# Fitting an antibody to the P-Rex1 DEP domain

This site asks a binder to cover leucine, isoleucine and tryptophan side chains while satisfying the glutamates and amides that lie among them. The target is the DEP domain of mouse phosphatidylinositol 3,4,5-trisphosphate-dependent Rac exchanger 1 protein (P-Rex1).

Target sequence: MSKKVNLIKDRRRKLSTVPKCFLGNEFVAWLLEIGEISKTEEGVNLGQALLENGIIHHVSDKHQFKNEQVMYRFRY

Starting antibody Fv: VH: QVQLVQSGAEVKKPGASVKVSCKAFGYKFTGSIIHWVRQAPGQGLEWVGWIIPVFDETRYAQKFQGRVTMTRDTSISTAYMELSRLRSDDTAVYYCARYGSKSEPDGPSWGQGTMVTVSS VL: DIQMTQSPSSVSASVGDRVTIACQASQYISNSLNWYQQRPGKAPQLLIYKASTLYSGVPSRFSGSGSGTDFTLTINSLQPEDFATYYCQQSYSPTNTFGGGTKLEIK

Co-folded model of the target and the binder:
């Protein structure tokens, strides 16, 4: 069972469907599904911008944002 | 190529509000973050806040809480910053900046700035 | 918000000199520290990100170092075009902040 399912009490309404702890590939897939981006590169670029601006972070170290099963968390 | 085009200079009286626009070109507007940064004449850079256009999510510097509102219209790739209850020390050039991924060709990109003058 | 303290507030140096500018954060920011150059009448331009990584197109005479709370920008052989104001900026916290700036004047 994913820990994100048990911890989802996000206070940011527009991000309520984004889990508190999420995978890079799931983030990109979600943006494509809701129609906000049209290609995976756009989602990777957004994820990297969020990382570089202190909005998300890699759970254990400072990886780039990747469209892979790499775990990230919002900083609030 | 990435370009941010801001609305023109504004002259306001104390107590009024100002709304500055920032239209984005050359990238996916919903695929990055827009920062707002101001600079009073002869002074340093001061971060005002950011907006994440895809989420319509904002964060403001503590100094501006309650006086600033950042919005966007994704259909026209435009971000907005509104500052209310203006006072003379709000006189500054206001920049929007796309702080995008360093892996993108244009990295961070800045608008040309909007001079807002607050005088009685 | 995290406070960023730059020193000195201004420095005067000659072409060819080595100049070092310091930036201190009020709390731990890892390596999430960026350096900007602003020439008079222009928007700021990114020089260095992640404390020490040169942005594309930036001359190699610029270098950055530090981690945690204490950071430095070094210009090794000052050129006339380096006359500008330099700002550090932390991007560790969602509420970003700039340092007060360091004005570099060429003798």
């Amino acid at each position: 069972m994913s820990k994100k399912v048990n911890l989802i009490k996000d206070r940011r309404r527009k991000l309520s469907t984004v889990p508190k702890c999420f995978l890079g590939n799931e983030f990109v897939a979600w943006l494509l599904e809701i129609g906000e981006i049209s290609k995976t590169e756009e989602g990777v670029n957004l994820g990297q911008a969020l990382l570089e601006n202190g909005i998300i972070h890699h759970v254990s170290d400072k990886h780039q944002f990747k469209n892979e099963q790499v775990m990230y968390r919002f900083r609030y | 190529q990435v370009q941010l085009v801001q609305s023109g200079a504004e002259v306001k009286k104390p107590g009024a509000s100002v709304k500055v626009s920032c239209k984005a070109f050359g990238y996916k507007f919903t695929g990055s973050i827009i920062h707002w940064v101001r600079q009073a004449p002869g002074q340093g850079l001061e971060w005002v806040g950011w907006i994440i256009p895809v989420f319509d999510e904002t964060r403001y510097a503590q100094k501006f809480q309650g006086r600033v509102t950042m919005t966007r219209d994704t259909s026209i790739s435009t971000a907005y910053m509104e500052l209310s209850r203006l006072r003379s020390d709000d006189t500054a050039v206001y920049y929007c900046a796309r702080y995008g991924s360093k892996s993108e060709p244009d990295g961070p990109s800045w608008g040309q700035g909007t001079m807002v003058t607050v005088s009685s | 918000d995290i406070q960023m303290t730059q020193s000195p507030s201004s420095v005067s140096a000659s072409v060819g000199d080595r100049v070092t500018i310091a930036c201190q954060a009020s709390q731990y920011i890892s390596n999430s520290l960026n350096w900007y150059q602003q020439r008079p009448g222009k928007a700021p331009q990114l020089l260095i990100y992640k404390a020490s990584t040169l942005y594309s197109g930036v001359p190699s005479r610029f270098s950055g170092s530090g981690s945690g709370t204490d950071f430095t920008l070094t210009i090794n052989s000052l050129q006339p075009e380096d006359f500008a104001t330099y700002y550090c900026q932390q991007s560790y916290s969602p509420t970003n902040t700039f340092g007060g700036g360091t004005k570099l004047e060429i003798k």

All structures are model-generated, and their binding effects are predicted rather than measured. Numbering is sequential along each chain. Antibody residues are marked heavy or light, and the rest are the target's.

Initially, heavy Phe55 lies against Leu15, Phe27 and Trp30, while heavy Ile33 covers Ala49, Leu50 and Asn53. Heavy His35 hydrogen-bonds to Asn53, and light Ser91 to the backbone of Glu52 and Gly54. Each mutant is made from the best design so far, the parent, and compared with it.

## The acidic rim and the hydrophobic patch

The first mutant combines heavy Gly31Tyr, heavy Tyr99Phe and light Ser30Arg, and the modelled interface improves. In CDR-H1, where glycine only grazed Glu42 and Leu46, tyrosine spreads over Glu36, Ile37 and Glu42, hydrogen-bonding to Glu42 and the Glu36 backbone. Light Arg30 reaches Asp61, while heavy Phe99 draws back from Glu52 and Asn53. Filling the space beside Ile37 plausibly helps, though no edit is isolated. This becomes the parent.

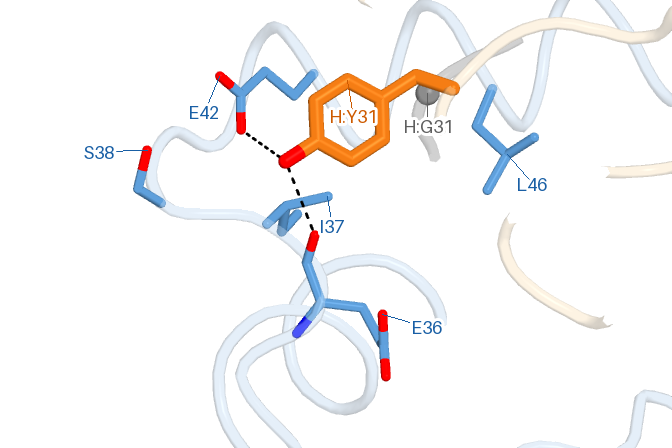
Heavy Gly31Tyr beside Glu36, Ile37 and Glu42, with the old residue gray, the new one orange and the target blue. Throughout, dashed lines are the polar contacts of just the one model drawn; the text goes by what most predictions agree on, which may be fewer bonds.

Heavy Ile52Leu, heavy Pro105Ser and light Ser93Glu together are expected to reduce affinity. None of these positions makes a firm contact before or after, so direct contacts explain little. Heavy Tyr31 does lose Glu42, and heavy Ile33 loses Ala49, perhaps because the differently branched leucine disturbs its neighbours. The parent stays.

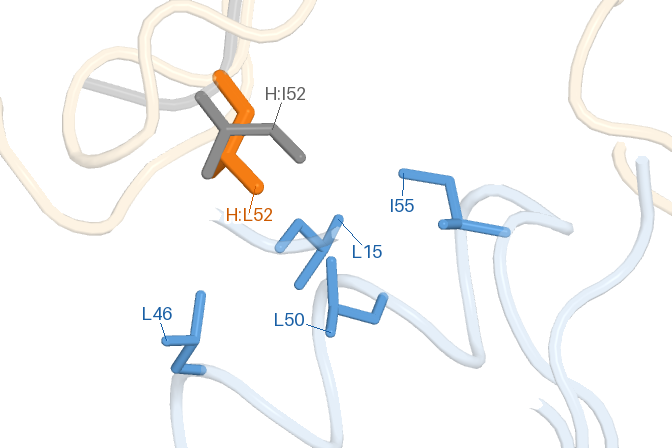
Heavy Ile52Leu near Leu15, Leu46, Leu50 and Ile55.

With heavy Tyr31Leu, Lys102Tyr and Pro105Glu, predicted binding is about the same. The leucine keeps Ile37 and Glu42 without the hydrogen bonds, the CDR-H3 tyrosine leaves Gln48 and Gln64 to lean on Glu52, and the glutamate finds no partner. The pose shifts: heavy Lys28 gains a salt bridge to Glu36, but heavy Phe55 loses Leu15, Leu31 and Leu46. These changes may cancel, and nothing is carried forward.

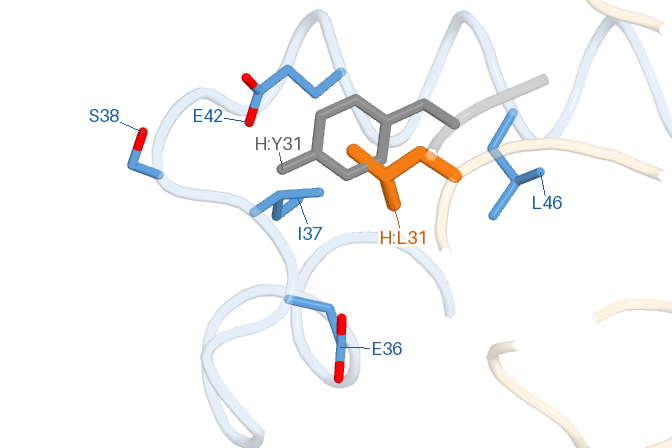
Heavy Tyr31Leu beside Glu36, Ile37 and Glu42.

Heavy Val54Lys, Phe55Ile and Phe99Leu make the antibody far less likely to bind, by the model. No reliable pose emerges, so the new contacts are unknown. In the parent, heavy Val54 touches Glu36 and heavy Phe55 nestles among Leu15, Trp30, Leu31 and Leu46. Removing that ring and placing a charge next door could undo the CDR-H2 anchor, but the blame cannot be divided. The edits are dropped.

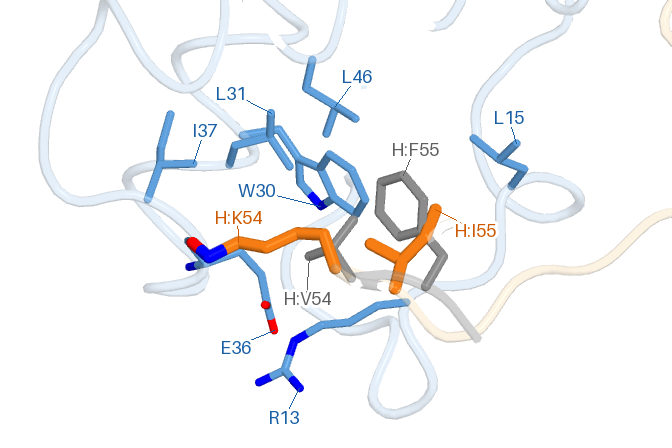
Heavy Phe55Ile and Val54Lys with Leu15, Trp30, Leu31, Glu36 and Leu46.

Pairing heavy Val54Tyr with heavy Asp56Glu is predicted to be harmful. The tyrosine reaches Arg13 and Leu46 and hydrogen-bonds to the backbone of Leu31 and Gly35, while the glutamate stays clear of the target. However, heavy Phe55 loses Leu31 and heavy Tyr31 loses Glu36. The larger ring seems to win its contacts at its neighbours' expense, and the parent stands.

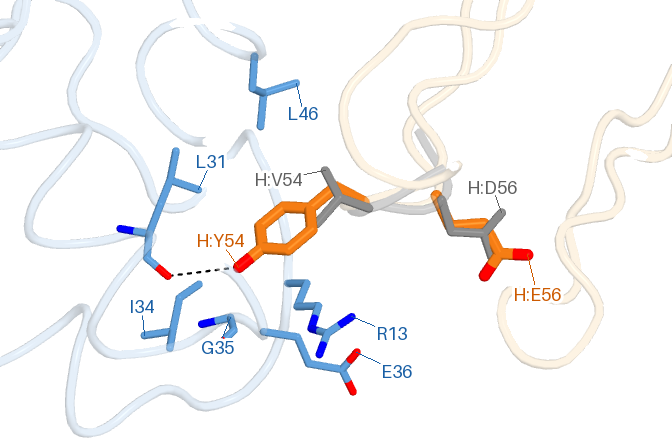
Heavy Val54Tyr and Asp56Glu with Arg13, Leu31, Gly35 and Glu36.

## Along the helix from Glu42 to Asn53

Heavy Gly100Trp with light Ser93Tyr leaves the modelled interface about as good as before. Passing touches become real contacts, tryptophan on Glu52 and tyrosine on Arg75, but heavy Tyr31 lets go of Glu42. The added aromatic surface brings no evident net gain and is not kept.

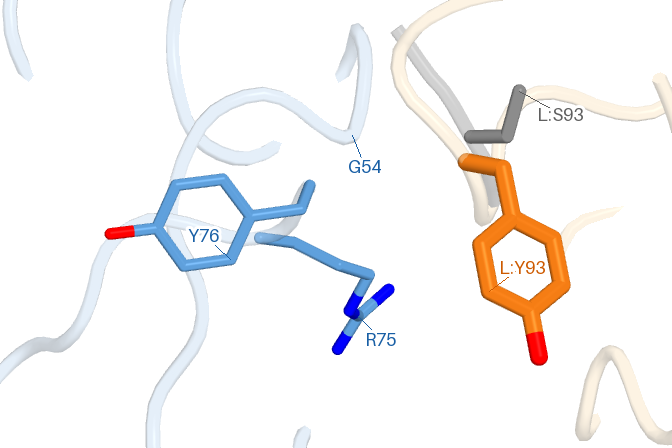
Light Ser93Tyr near Gly54, Arg75 and Tyr76.

The combination of heavy Tyr31Leu, Phe99Met and Lys102Tyr is predicted to be harmless but no help. Leucine covers Glu36, Ile37 and Glu42, methionine only brushes Ala49 and Asn53, and tyrosine again trades Gln48 and Gln64 for Glu52. As before, the pose moves, heavy Lys28 pairs with Glu36, and heavy Phe55 slips off the target's leucines. The parent is retained.

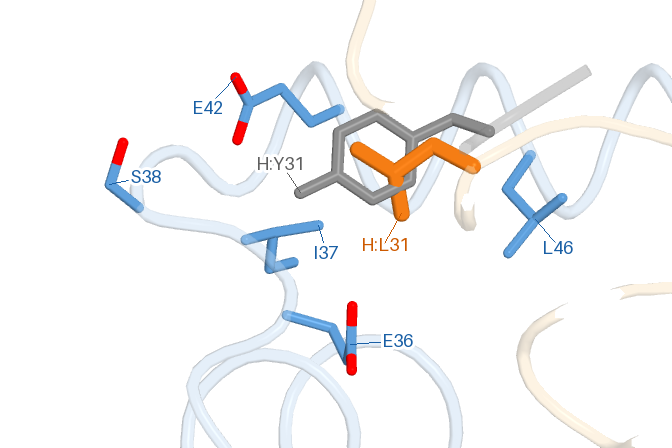
Heavy Tyr31Leu with Glu36, Ile37, Glu42 and Leu46.

Heavy Tyr31Leu alongside light Arg30Ser is expected to enhance affinity. Leucine rests on Ile37 and Glu42, giving up the tyrosine's hydrogen bonds, and the restored serine releases Asp61. Elsewhere, heavy Ile33 and heavy Ile52 close onto Ile55, and light Asn96 bonds to the Asn53 backbone. Nonpolar cover apparently suffices beside Ile37, and the companion edits may have masked a benefit in the earlier heavy Leu31 mutants. Both edits pass into the new parent.

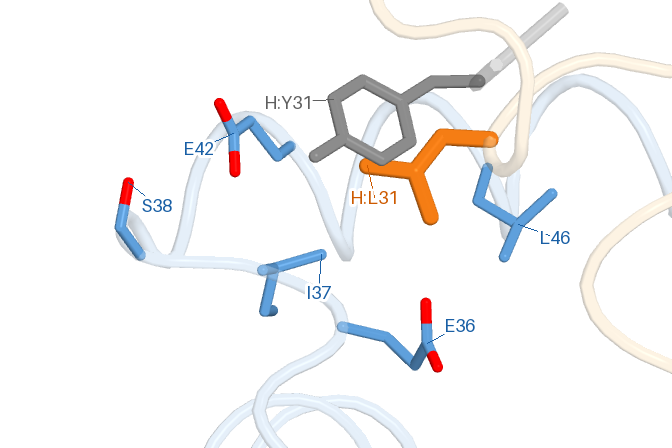
Heavy Tyr31Leu next to Ile37, Ser38 and Glu42.

Heavy His35Gln, heavy Arg59Gln and light Lys50Thr make little difference to predicted binding. Heavy Gln35 preserves the hydrogen bond to Asn53, as an amide replacing an imidazole often can. Heavy Gln59 remains marginal, and light Thr50 gives up His63. Heavy Thr30 gains a bond to Glu36 while heavy Lys28 loses its salt bridge to Glu42, possibly an even exchange. None is adopted.

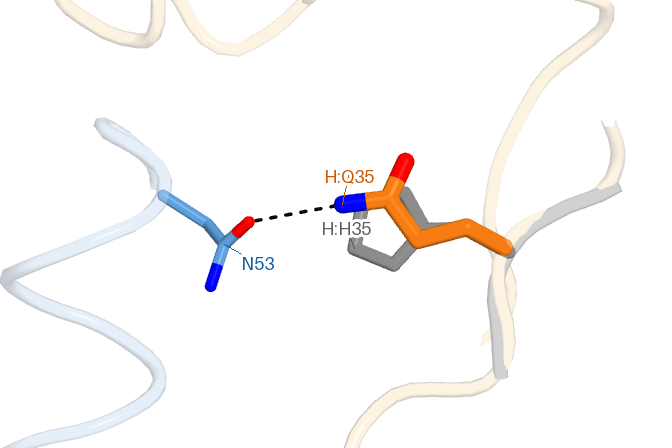
Heavy His35Gln beside Asn53.

## Gln48, Glu52 and the His63 loop

With heavy Lys102Gln, light Asn31Asp and light Ser93Glu, the model finds binding more likely. The lysine offered only a backbone hydrogen bond to Glu52; glutamine keeps it and also bonds to Gln48 and Gln64, suiting a side chain that both donates and accepts. In CDR-L1, light Asp31 turns a faint contact with His63 into a hydrogen bond. Light Glu93 still only skims Asn53 and Gly54 and may be a passenger. All three are carried forward.

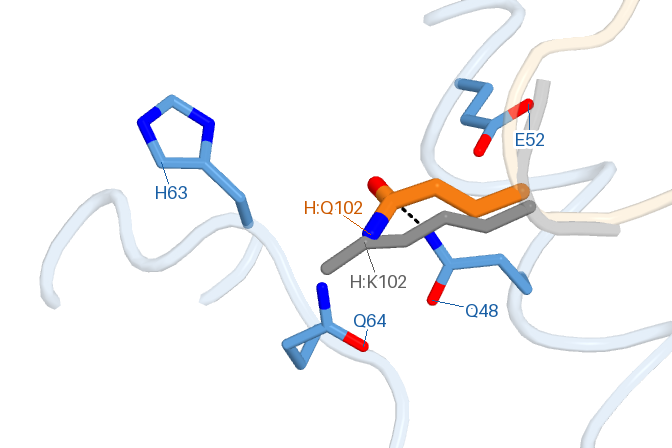
Heavy Lys102Gln among Gln48, Glu52, His63 and Gln64.

After heavy Gln102Tyr, heavy Asp106Asn and light Glu93Ser, the modelled interface deteriorates. Tyrosine leans on Glu52 but forfeits the bonds to Gln48 and Gln64, and heavy Ser103 loses its hold on the helix. Light Ser93 touches as little as the glutamate did. Heavy position 106 has no steady target contact either way, though its charge could matter for the shape of CDR-H3. The parent is unchanged.

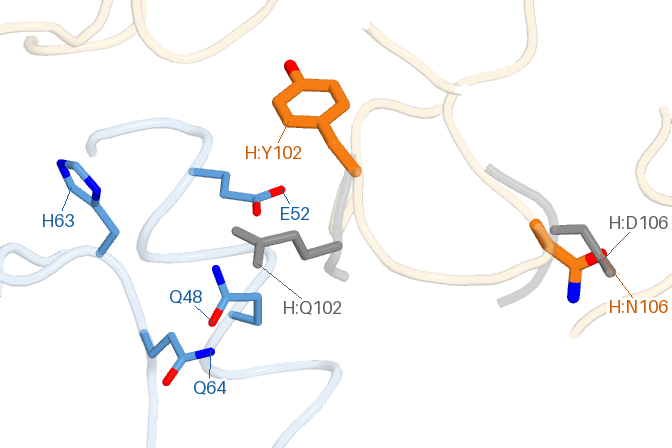
Heavy Gln102Tyr and Asp106Asn with Gln48, Glu52 and Gln64.

## The central helix and its flanks

Heavy Lys28Asn plus light Asn96Gln is predicted to be slightly helpful. The asparagine surrenders a salt bridge to Glu42, the CDR-L3 glutamine keeps the bond to the Asn53 backbone, and heavy Gln102 settles against Glu52. Exposed salt bridges are often worth little, but these contacts do not clearly explain the small gain. This mutant becomes the parent.

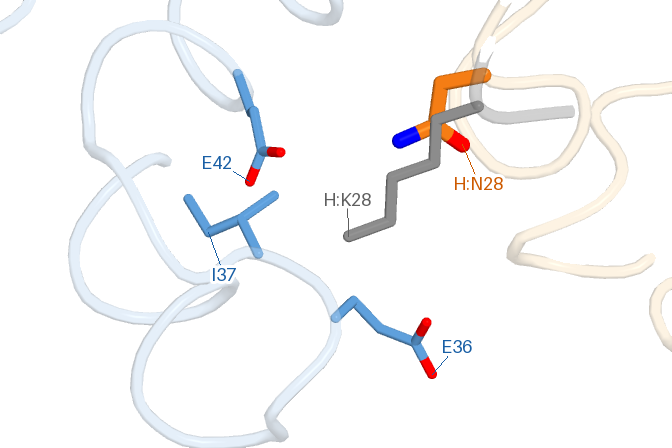
Heavy Lys28Asn near Glu36, Ile37 and Glu42.

Heavy Gln102Tyr, heavy Ser103Asn and light Glu93Ser leave expected affinity roughly level. Tyrosine stays against Glu52 without the glutamine's hydrogen bonds, heavy Asn103 makes no lasting contact, and light Ser93 remains peripheral. Heavy Ile33 reaching Ile55 and a backbone bond from heavy Phe99 to Asn53 may compensate. The edits are not kept, but they suggest that tyrosine alone does not explain the earlier loss.

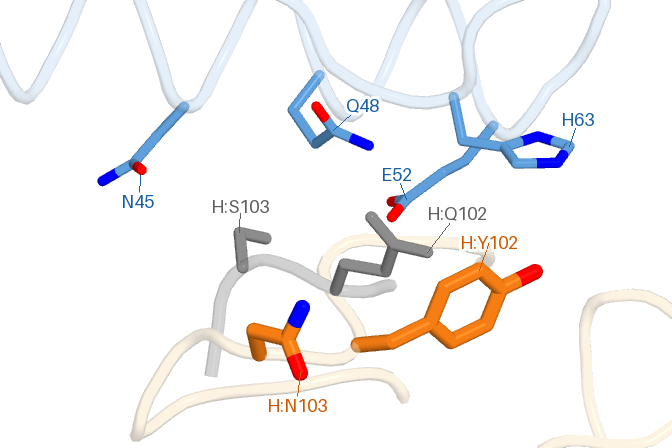
Heavy Gln102Tyr and Ser103Asn beside Asn45, Gln48 and Glu52.

A mutant carrying heavy Gln102His, light Lys50Thr and light Tyr92Leu is about as likely to bind as the parent, by the model. Histidine still touches Gln48, though without a hydrogen bond, and keeps the backbone bond to Glu52. Light Thr50 retreats from His63, and light Leu92 exchanges His57 for Arg75. These edges appear to accept alternatives, and the parent stays.

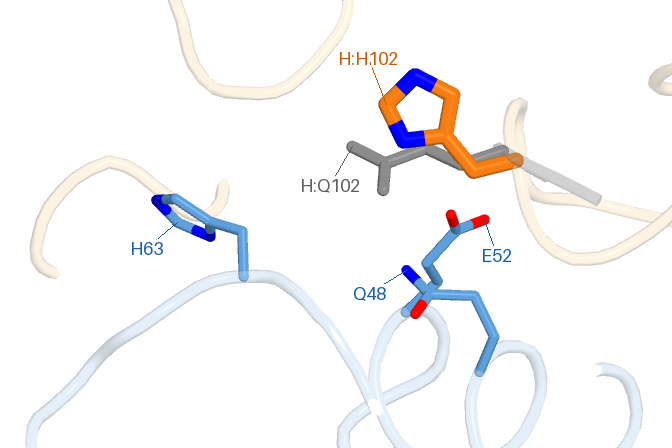
Heavy Gln102His near Gln48, Glu52 and His63.

Heavy Val54Leu and Ser103Asn are expected to lower affinity. Leucine retains Glu36 and adds a backbone bond to Arg13, and asparagine meets Gln48. Yet heavy Arg72 now sits close to Arg13, placing positive charges together, and heavy Gln102 loses its bond to Gln48. Either cost might outweigh the gains, and both edits are discarded.

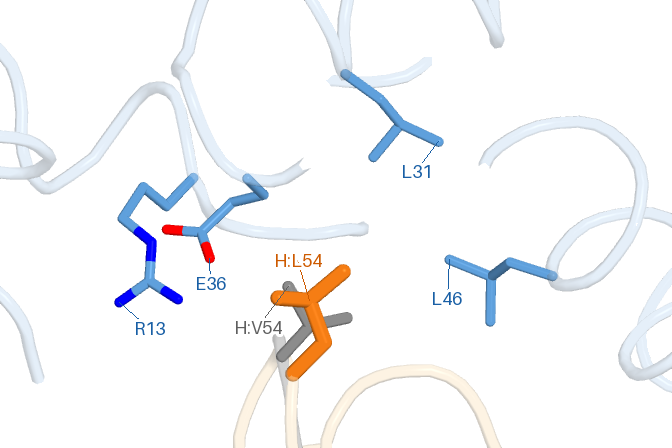
Heavy Val54Leu among Arg13, Leu31, Glu36 and Leu46.

Together, heavy Gln102Leu, heavy Asp106Asn and light Gln96Asn are predicted to be harmful. Leucine keeps only the backbone bond to Glu52, having no polar group for Gln48, and the shorter light Asn96 loses the bond to Asn53. Heavy Asn106 again makes no steady contact, so any effect it has is probably indirect. The parent holds.

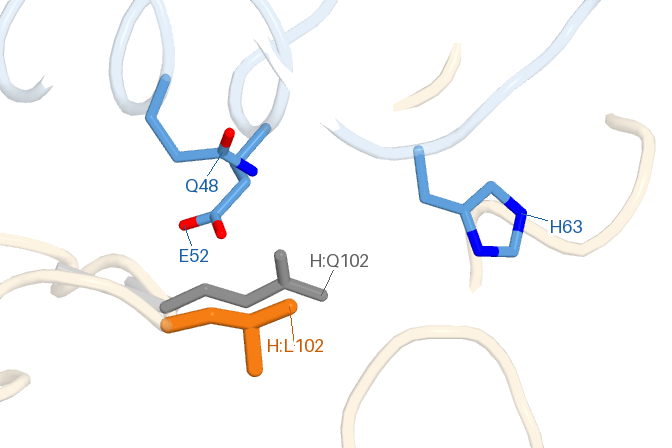
Heavy Gln102Leu beside Gln48, Glu52 and His63.

## The whole interface

The best design carries heavy Lys28Asn, Gly31Leu, Tyr99Phe and Lys102Gln, with light Asn31Asp, Ser93Glu and Asn96Gln. Its interface is confidently modelled, and it is predicted to be far more likely to bind than the start.

Final sequence: VH: QVQLVQSGAEVKKPGASVKVSCKAFGYNFTLSIIHWVRQAPGQGLEWVGWIIPVFDETRYAQKFQGRVTMTRDTSISTAYMELSRLRSDDTAVYYCARFGSQSEPDGPSWGQGTMVTVSS VL: DIQMTQSPSSVSASVGDRVTIACQASQYISDSLNWYQQRPGKAPQLLIYKASTLYSGVPSRFSGSGSGTDFTLTINSLQPEDFATYYCQQSYEPTQTFGGGTKLEIK

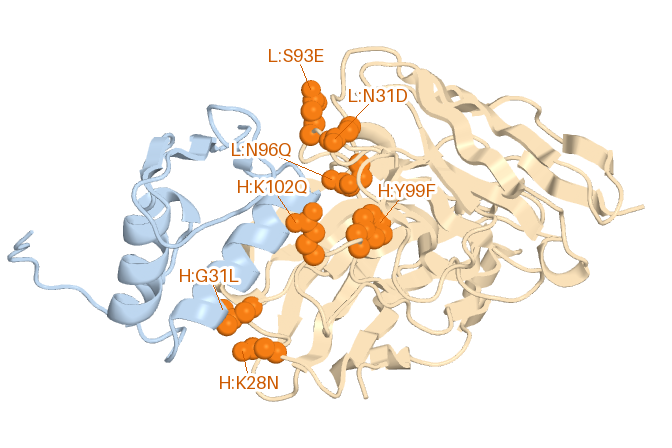
The final complex, with the target pale blue, the antibody pale orange and side chains that differ from the start as orange spheres.

The predictions favor a fitted hydrophobic core: an aromatic heavy Phe55 among Leu15, Trp30, Leu31 and Leu46, a compact heavy Val54 beside it, and a leucine at heavy 31 over Ile37. Heavy Ile33 on the helix and heavy Trp50 on Ile55 complete it, though neither is varied here.

Around that core they favor hydrogen-bonding partners: heavy His35 and light Gln96 for Asn53, light Ser91 for the backbone of Glu52 and Gly54, light Asp31 for His63, and heavy Gln102 for Gln48, where histidine or tyrosine can be tolerated.

They disfavor enlarging heavy Val54, removing the heavy Phe55 ring, neutralizing heavy Asp106 and bringing positive charge near Arg13. Each warning is an inference from combined edits. Throughout, a new contact seems to be worth little if it displaces those already in place.